# Mutating a minibinder against a Lentisphaerota HEAT repeat protein

A tryptophan with an arginine beside it marks the binding site on this target, a HEAT repeat domain-containing protein from Lentisphaerota. The site is largely helical, and its partner is a 63-residue minibinder. All structures and binding effects described here are predicted by computation, and none has been measured in a laboratory.

Target sequence: MNSVFDKMEFCVEHSSSQDERSLDKIISCLCDQNWRVRYAAAIALGDRRDPKSVDALLKALKKENQEPLFSQPALEGGAHAGSNIPFTVIFPEGTTEHTKEAWRRRGRLIQAVCLALGGIGATSPAVLEMLHRYATDQKCDYGVRAAACKALGQLASPESLPILQKAVGDEEWCTSCEAKKALKKISE

Starting binder sequence: SREELIERLREIVGRGNSSVLSRLAQAVINDYDGTYDPPPPSRRKFTPEERAEMMRLLARLIA

Folding the sequences together gives this model.
Amino acid sequence: MNSVFDKMEFCVEHSSSQDERSLDKIISCLCDQNWRVRYAAAIALGDRRDPKSVDALLKALKKENQEPLFSQPALEGGAHAGSNIPFTVIFPEGTTEHTKEAWRRRGRLIQAVCLALGGIGATSPAVLEMLHRYATDQKCDYGVRAAACKALGQLASPESLPILQKAVGDEEWCTSCEAKKALKKISE
Amino acid sequence: SREELIERLREIVGRGNSSVLSRLAQAVINDYDGTYDPPPPSRRKFTPEERAEMMRLLARLIA
């Protein structure tokens, strides 16, 4: 498995396979230097829904939690109820293009990993602690907070009720909307 | 050109859905555009021909 594309293709083609060898290869792609490979791996692992992936996904979140992303303010961007209209994030003045790219790429990956954990049904204390922190930490971007809330709704753990109730008050509509959906799902 | 490849990929992504391939293709598009949005909901499954073309476009864009 040599090229970036070959690794991405492997993740795509084996996202519904059930064998352990292909799973281990997708897990190894979570550590790739190329963001596209890491992203493809995260979403493929979510589709595989194999609990063996949980520790690797948590490790990927811890690696991505380095300070620059958490120190960036959440910027105006529009996630809307049921909307598929794209929006542009407005960064602080002086933000370099490199920093903007890194922010979007990291945020995109963290969202994918959160959703993968939710899809797998990973309710371990370590998973819940990480998602609870993402759901309410205002230093996390709005997309990450929303994805964490969605994942918590998928996990449907009663331990998340106080966290989701707090997230309903989030200033960003996309996060408060996902928190409301998650609360409804847990109370069913 | 890369712009032409991106436009072709946009056309195909808009036709349907594969959970992994569609999300990956949309992430490549969003990265090119400098946007930060979730992939749109799918409407139908991609045909084998559409999947093959998406993979070819991704290969060229990433190479």

Each step mutates the incumbent, meaning the best design so far, and is compared with it. Mutations are always in the binder.

## Step 1: Y36M

The predicted effect of Y36M on binding is favorable. In this binder loop, tyrosine lies against target residues including W103, R104, R108 and Y142, and hydrogen-bonds to Q111, D141 and the backbone of G107. Methionine keeps only the packing against R104 and R108, so the contacts do not explain the gain. The mutant becomes the incumbent.

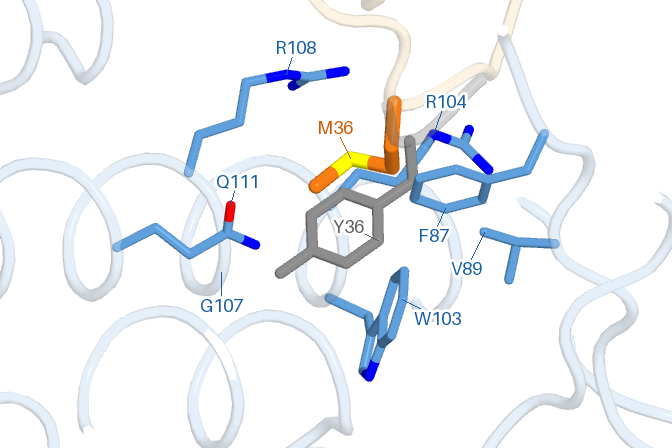
Y36M, with the old side chain in gray, the new one in orange, and target residues including W103, R104 and R108 in blue. Dashes in these pictures mark polar contacts in a single prediction; some don't hold up in repeat predictions, and the text doesn't count them.

## Step 2: R23F, D31M and R51W

If the binder undergoes R23F, D31M and R51W, the complex is expected to form far less readily. In the incumbent, R23 on helix 2 rests against target I43, D31 forms salt bridges with target R36, R105 and R108, and R51 on helix 3 pairs with target E13. The mutant cannot be placed reliably. Losing those charge pairs is a plausible cause, and the incumbent stays.

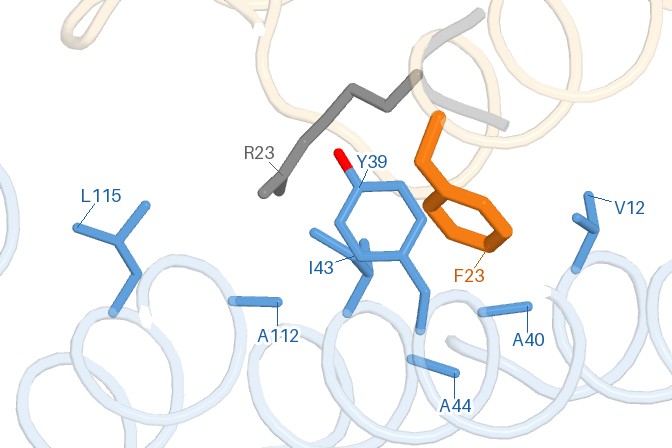
R23F, shown with target Y39, A40 and I43.

## Step 3: L24H

If L24H is made, predicted binding is poorer. Leucine on binder helix 2 sits against target M8 and A40. Histidine keeps both and reaches R36 and Y39, while binder V20 and A27 give up some packing. A polar ring probably suits this nonpolar patch less well, and leucine is retained.

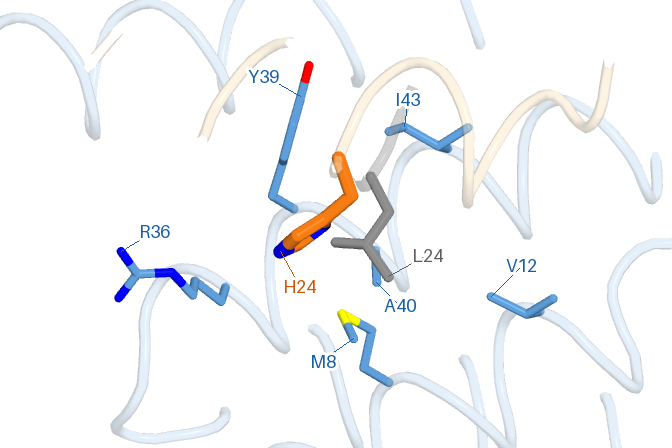
L24H among target M8, R36, Y39 and A40.

## Step 4: R23Y, D31M and I62L

The computed effect of R23Y, D31M and I62L is strongly detrimental. No dependable bound structure emerges to show what becomes of R23's contact with target I43, or I62's with target V4, M8 and R36. As in step 2, position 23 turns aromatic and position 31 loses its charge, so either could be responsible. None of the mutations is kept.

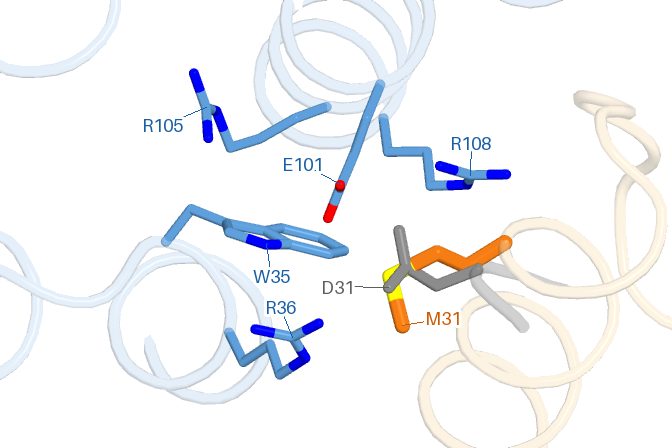
D31M near target W35, R36, R105 and R108.

## Step 5: M36Y and A59P

With M36Y and A59P, the complex is predicted to form much less readily. Tyrosine recovers its earlier hydrogen bonds and proline touches target F5 as alanine does, but binder S19 loses its bond to target D47. The pair undoes step 1 and puts a proline into helix 3, which may distort it. The incumbent stands.

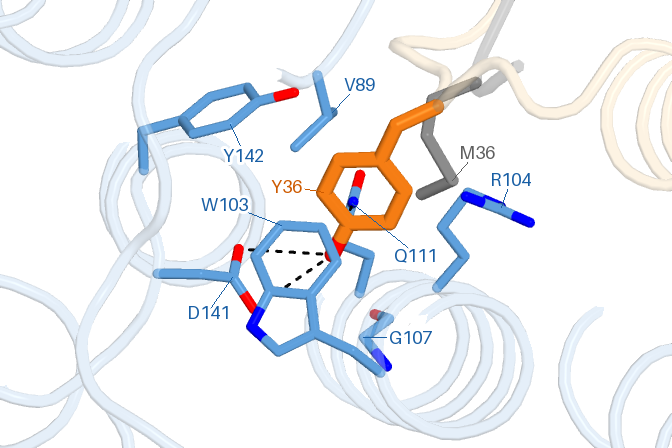
M36Y with target W103, Q111, D141 and Y142.

## Step 6: V20L, A27S and T35L

If V20L, A27S and T35L are made, binding is expected to be far poorer. In the incumbent, V20 nestles among target V12, S15, I43, A44 and D47, A27 meets target W35 and Y39, and the T35 backbone bonds to target R108. The mutant has no trustworthy placement. Leucine may crowd the pocket at position 20, though this step cannot single it out, and the set is dropped.

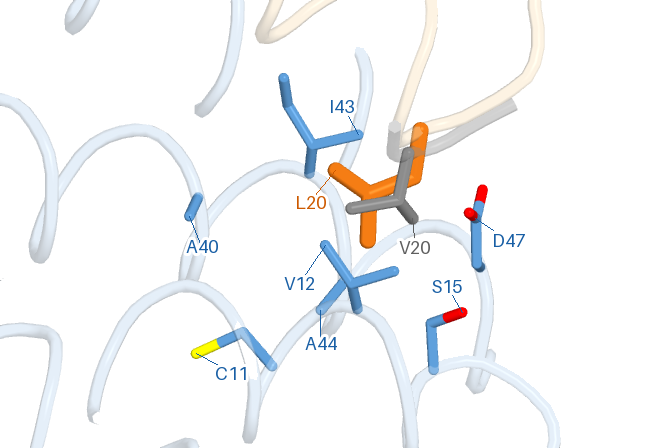
V20L surrounded by target V12, S15, I43 and A44.

## Step 7: P41L and A59S

The modelled effect of P41L and A59S on binding is very unfavorable. Binder loop residue P41 has no lasting contact, whereas leucine reaches target G82 and N84. Serine stays against target F5. Binder M36 gains a backbone bond to target F87 but leaves R108, hinting at a costly rearrangement of the loop. Neither mutation is carried forward.

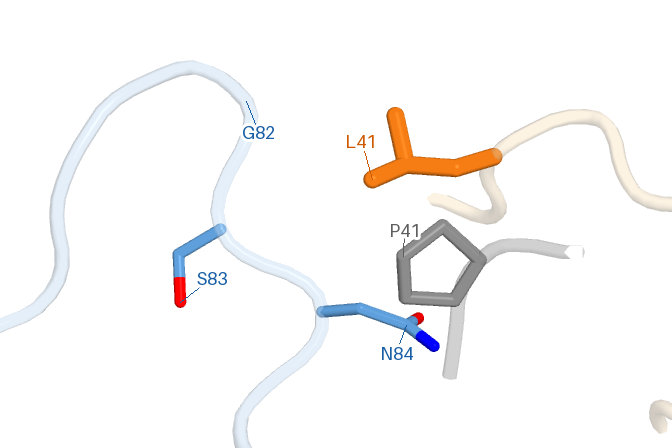
P41L beside target G82, S83 and N84, with the old binder overlaid on the new pose.

## Step 8: L24Y, M36F and I62K

If the binder undergoes L24Y, M36F and I62K, the complex is predicted to form far less readily. The binder shifts on the target. Position 24 trades target A40 for W35 and Y39, and position 36 leaves target R104 and R108 for A146, A147, C174 and E178. Lysine at 62 only grazes target R36 and E101, without isoleucine's nonpolar packing. The new side chains seem collectively ill suited to the original pose, and the incumbent remains.

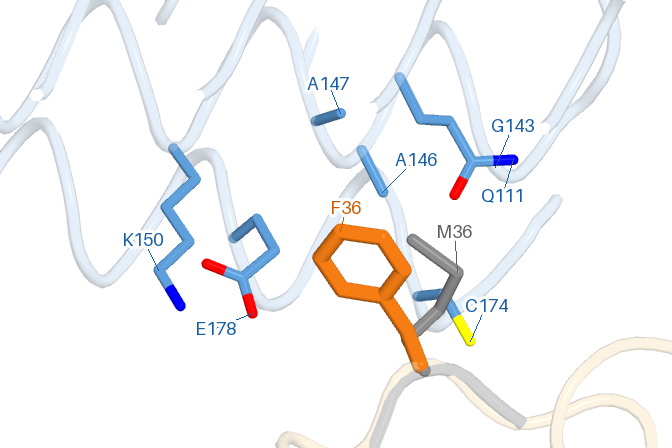
M36F with target A146, A147, C174 and E178, the old binder superimposed on the new pose.

## Step 9: A27Y

If A27Y is made, computed binding is much poorer. Alanine on helix 2 touches target W35 and Y39, and tyrosine adds packing against R36 and R108 and a hydrogen bond to R36. However, binder D31 loses target W35 and R105, and binder I62 loses target V4. The bulky ring appears to gain contacts at the expense of other residues, so it is not kept.

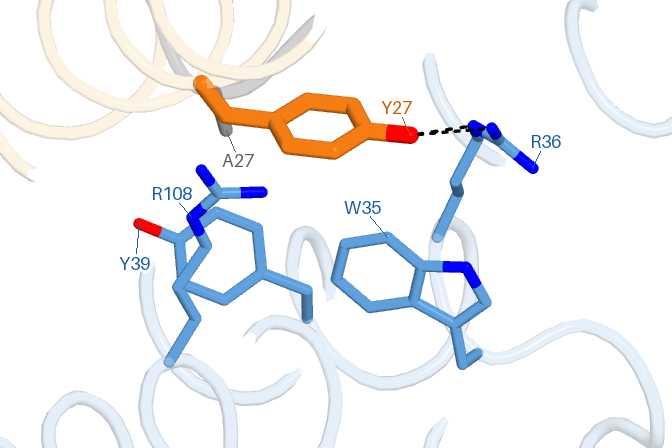
A27Y among target W35, R36, Y39 and R108.

## Step 10: R23H and D31E

The predicted effect of R23H and D31E is favorable. Histidine keeps arginine's contact with target I43 and adds Y39. Glutamate still touches target W35, but of aspartate's salt bridges it keeps only the one to R36. Binder V20 exchanges target S15 and D47 for C11 and A40, a less polar setting that may account for the gain. Neither mutation is tested alone, and both enter the incumbent.

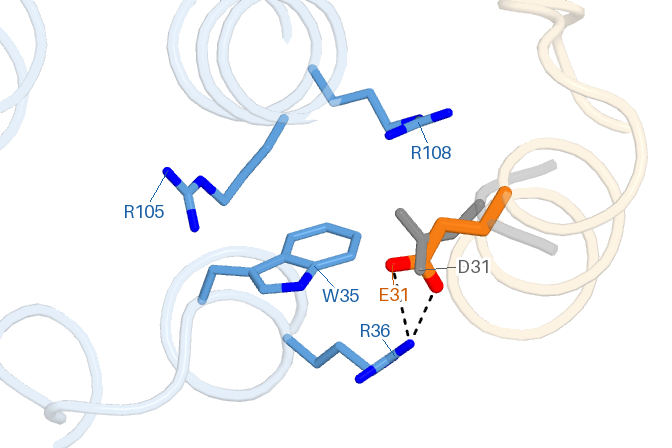
D31E with target W35, R36, R105 and R108.

## Step 11: V20R and G34W

With V20R and G34W, the complex is expected to form much less readily. The incumbent's V20 is enclosed by target C11, V12, A40, I43 and A44, and its G34 backbone bonds to target R104. No reliable pose is found for the mutant. A long charged side chain in that pocket, or a large ring replacing the loop glycine, could each be the cause. Both are discarded.

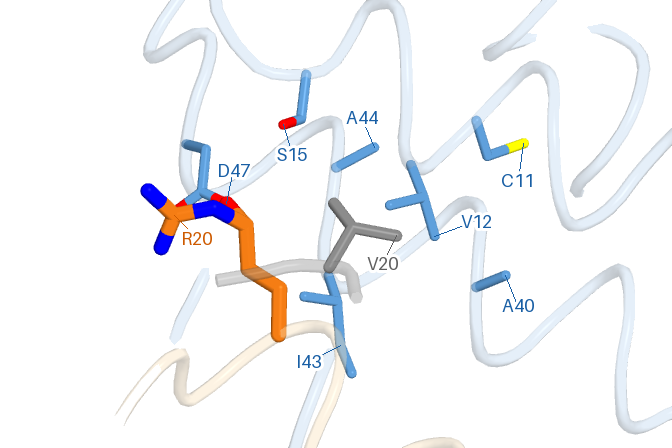
V20R with target C11, V12, A40, I43 and A44.

## Step 12: S18N, S19A and A27V

If S18N, S19A and A27V are made, predicted binding is comparable. Position 18, previously without a stable contact, bonds to the backbone of target V12, and valine at 27 firms up alanine's faint contact with target W35, Y39 and R108. Meanwhile, position 19 loses its bond to target D47, and binder G34 its bond to target R104. Gains and losses may cancel, and the incumbent is unchanged.

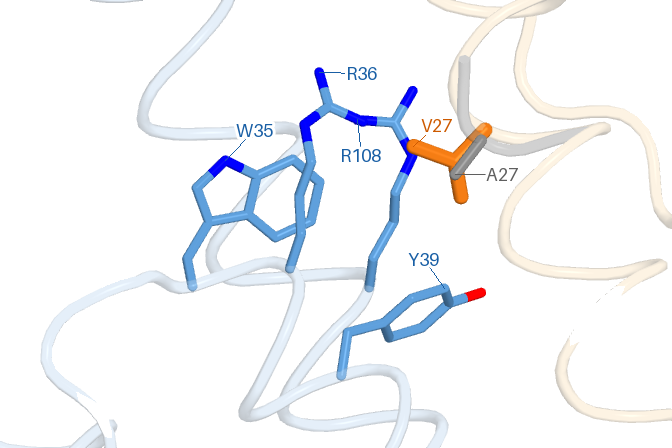
A27V beside target W35, Y39 and R108.

## Step 13: S18N, A27E and A59R

The computed effect of S18N, A27E and A59R on binding is favorable. Asparagine again bonds to the backbone of target V12. Glutamate, where alanine made only light contact, lies against target Y39 and forms a salt bridge with R108. Arginine keeps the contact with target F5 and adds salt bridges to D6 and E9. The binder loop also resettles, with G34 bonding to target V89 instead of R104. Better charge matching plausibly helps, though no single mutation can be credited. All three join the incumbent.

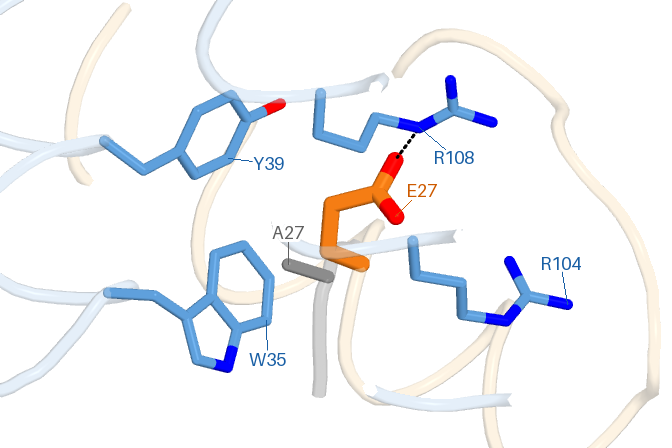
A27E with target W35, Y39, R104 and R108.

## Step 14: N30R

If the binder undergoes N30R, the complex is predicted to form less readily. N30 on helix 2 makes a backbone hydrogen bond to target R104, whereas arginine puts a positive charge near target R108. Binder G34 and T35 also lose their hold on target V89, F87 and R104. Repulsion is the likely reason, and asparagine stays.

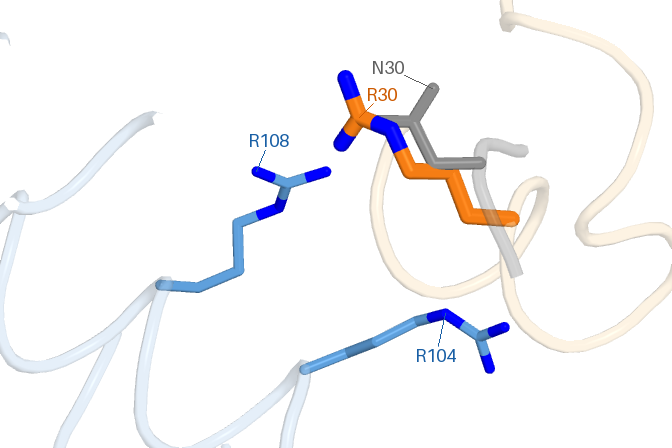
N30R near target R104 and R108.

## Step 15: R59A and I62M

If R59A and I62M are made, binding is expected to be comparable. Alanine still touches target F5 but gives up the salt bridges to D6 and E9, while position 62 keeps target R36 and swaps F5 for M8. Either those bridges contribute little or methionine compensates for them. The incumbent keeps R59 and I62.

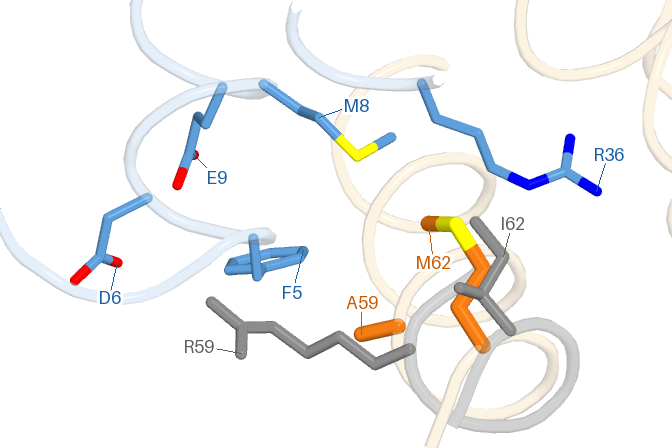
I62M and R59A with target F5, D6, M8, E9 and R36.

## Step 16: V20F and D37L

The predicted effect of V20F and D37L is strongly detrimental. Phenylalanine retains valine's pocket contacts and adds target S15, but binder S19 loses its bond to target D47. In the loop, leucine stays against target P86 without aspartate's bond to the F87 backbone. An overfilled pocket and a loosened loop may both contribute, and neither mutation is adopted.

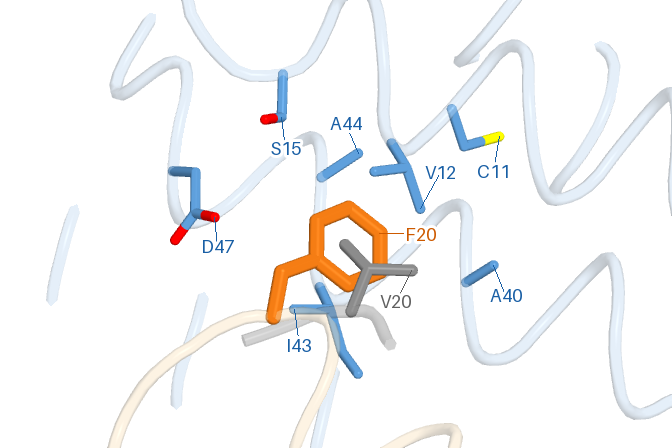
V20F among target C11, V12, S15, I43 and A44.

## Step 17: V20I

With V20I, the complex is predicted to form far less readily. Isoleucine touches the same target residues as valine, yet binder N30 and T35 lose their backbone bonds to target R104, and T35 leaves target F87. This suggests a pocket so tight that an extra methylene disturbs the seating of distant residues. Valine is retained.

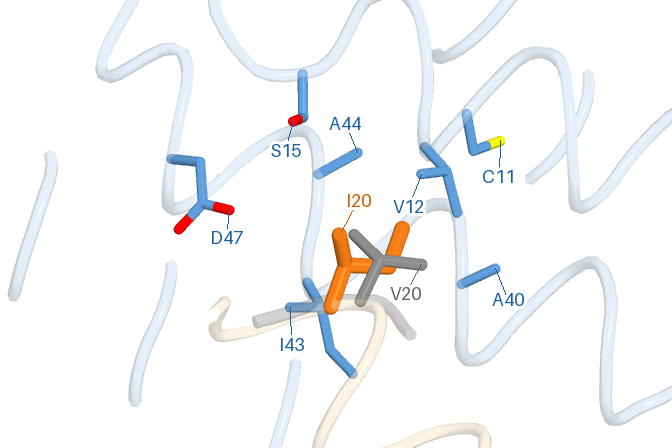
V20I among target C11, V12, A40, I43 and A44.

## Step 18: A63H

If A63H is made, modelled binding is about the same. The binder's terminal alanine only brushes target F5, and histidine finds no lasting partner, as befits a position at the edge of the interface. Binder M36 loses contact with target W103 at no evident cost. The incumbent stays.

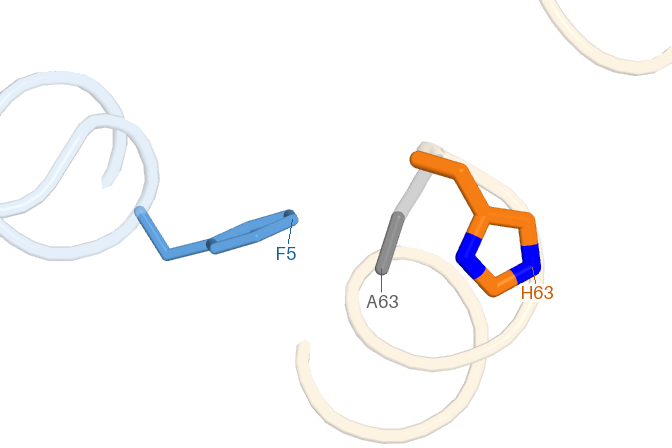
A63H near target F5.

## The design with S18N, R23H, A27E, D31E, Y36M and A59R

The best design overall is the incumbent from step 13. It is predicted to bind far better than the starting design, and its interface is modelled with confidence.

Final binder sequence: SREELIERLREIVGRGNNSVLSHLAQEVINEYDGTMDPPPPSRRKFTPEERAEMMRLLRRLIA

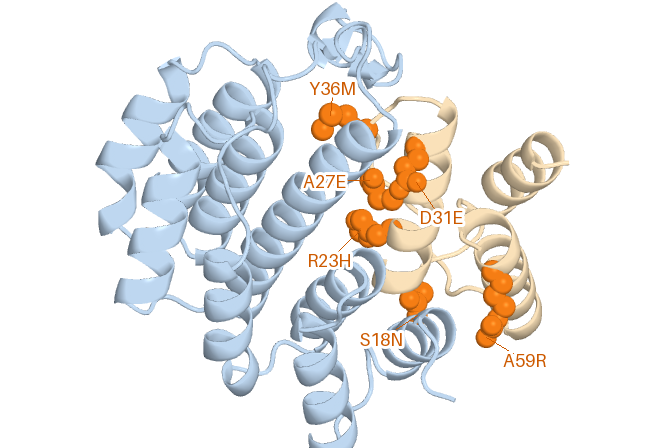
The whole final complex, with the target in pale blue, the binder in pale orange, and side chains that differ from the start as orange spheres.

## What this target wants from a binder

The predictions favor a closely fitted binder helix 2. Position 20 calls for valine in the pocket formed by target C11, V12, A40, I43 and A44. Every design with a larger residue there fares much worse, although only isoleucine is tested alone. Leucine at 24 suits target M8 and A40 better than histidine does. Further along, the favored designs meet target R108 and R36 with glutamates at 27 and 31. They also carry histidine at 23 against target Y39 and I43, and hydrogen-bonding side chains at 18 and 19, though none of these is tested in isolation.

In the binder loop, methionine is preferred to tyrosine at 36, where it ends up among target L75, V89, W103, R108 and Y142. Binder G34, M36 and D37 hydrogen-bond to the backbone of the target strand at F87 and V89. On helix 3, binder M55, R59 and I62 cover target E9, F5 and R36, with some apparent latitude at 59 and 62.

The predictions argue against added bulk at 20, a large aromatic ring at 27 and a positive charge at 30. On the weaker evidence of combined mutations, they also discourage removing the acid at 31 or putting proline into helix 3. Extra contacts at one position are a poor guide when established ones are lost elsewhere.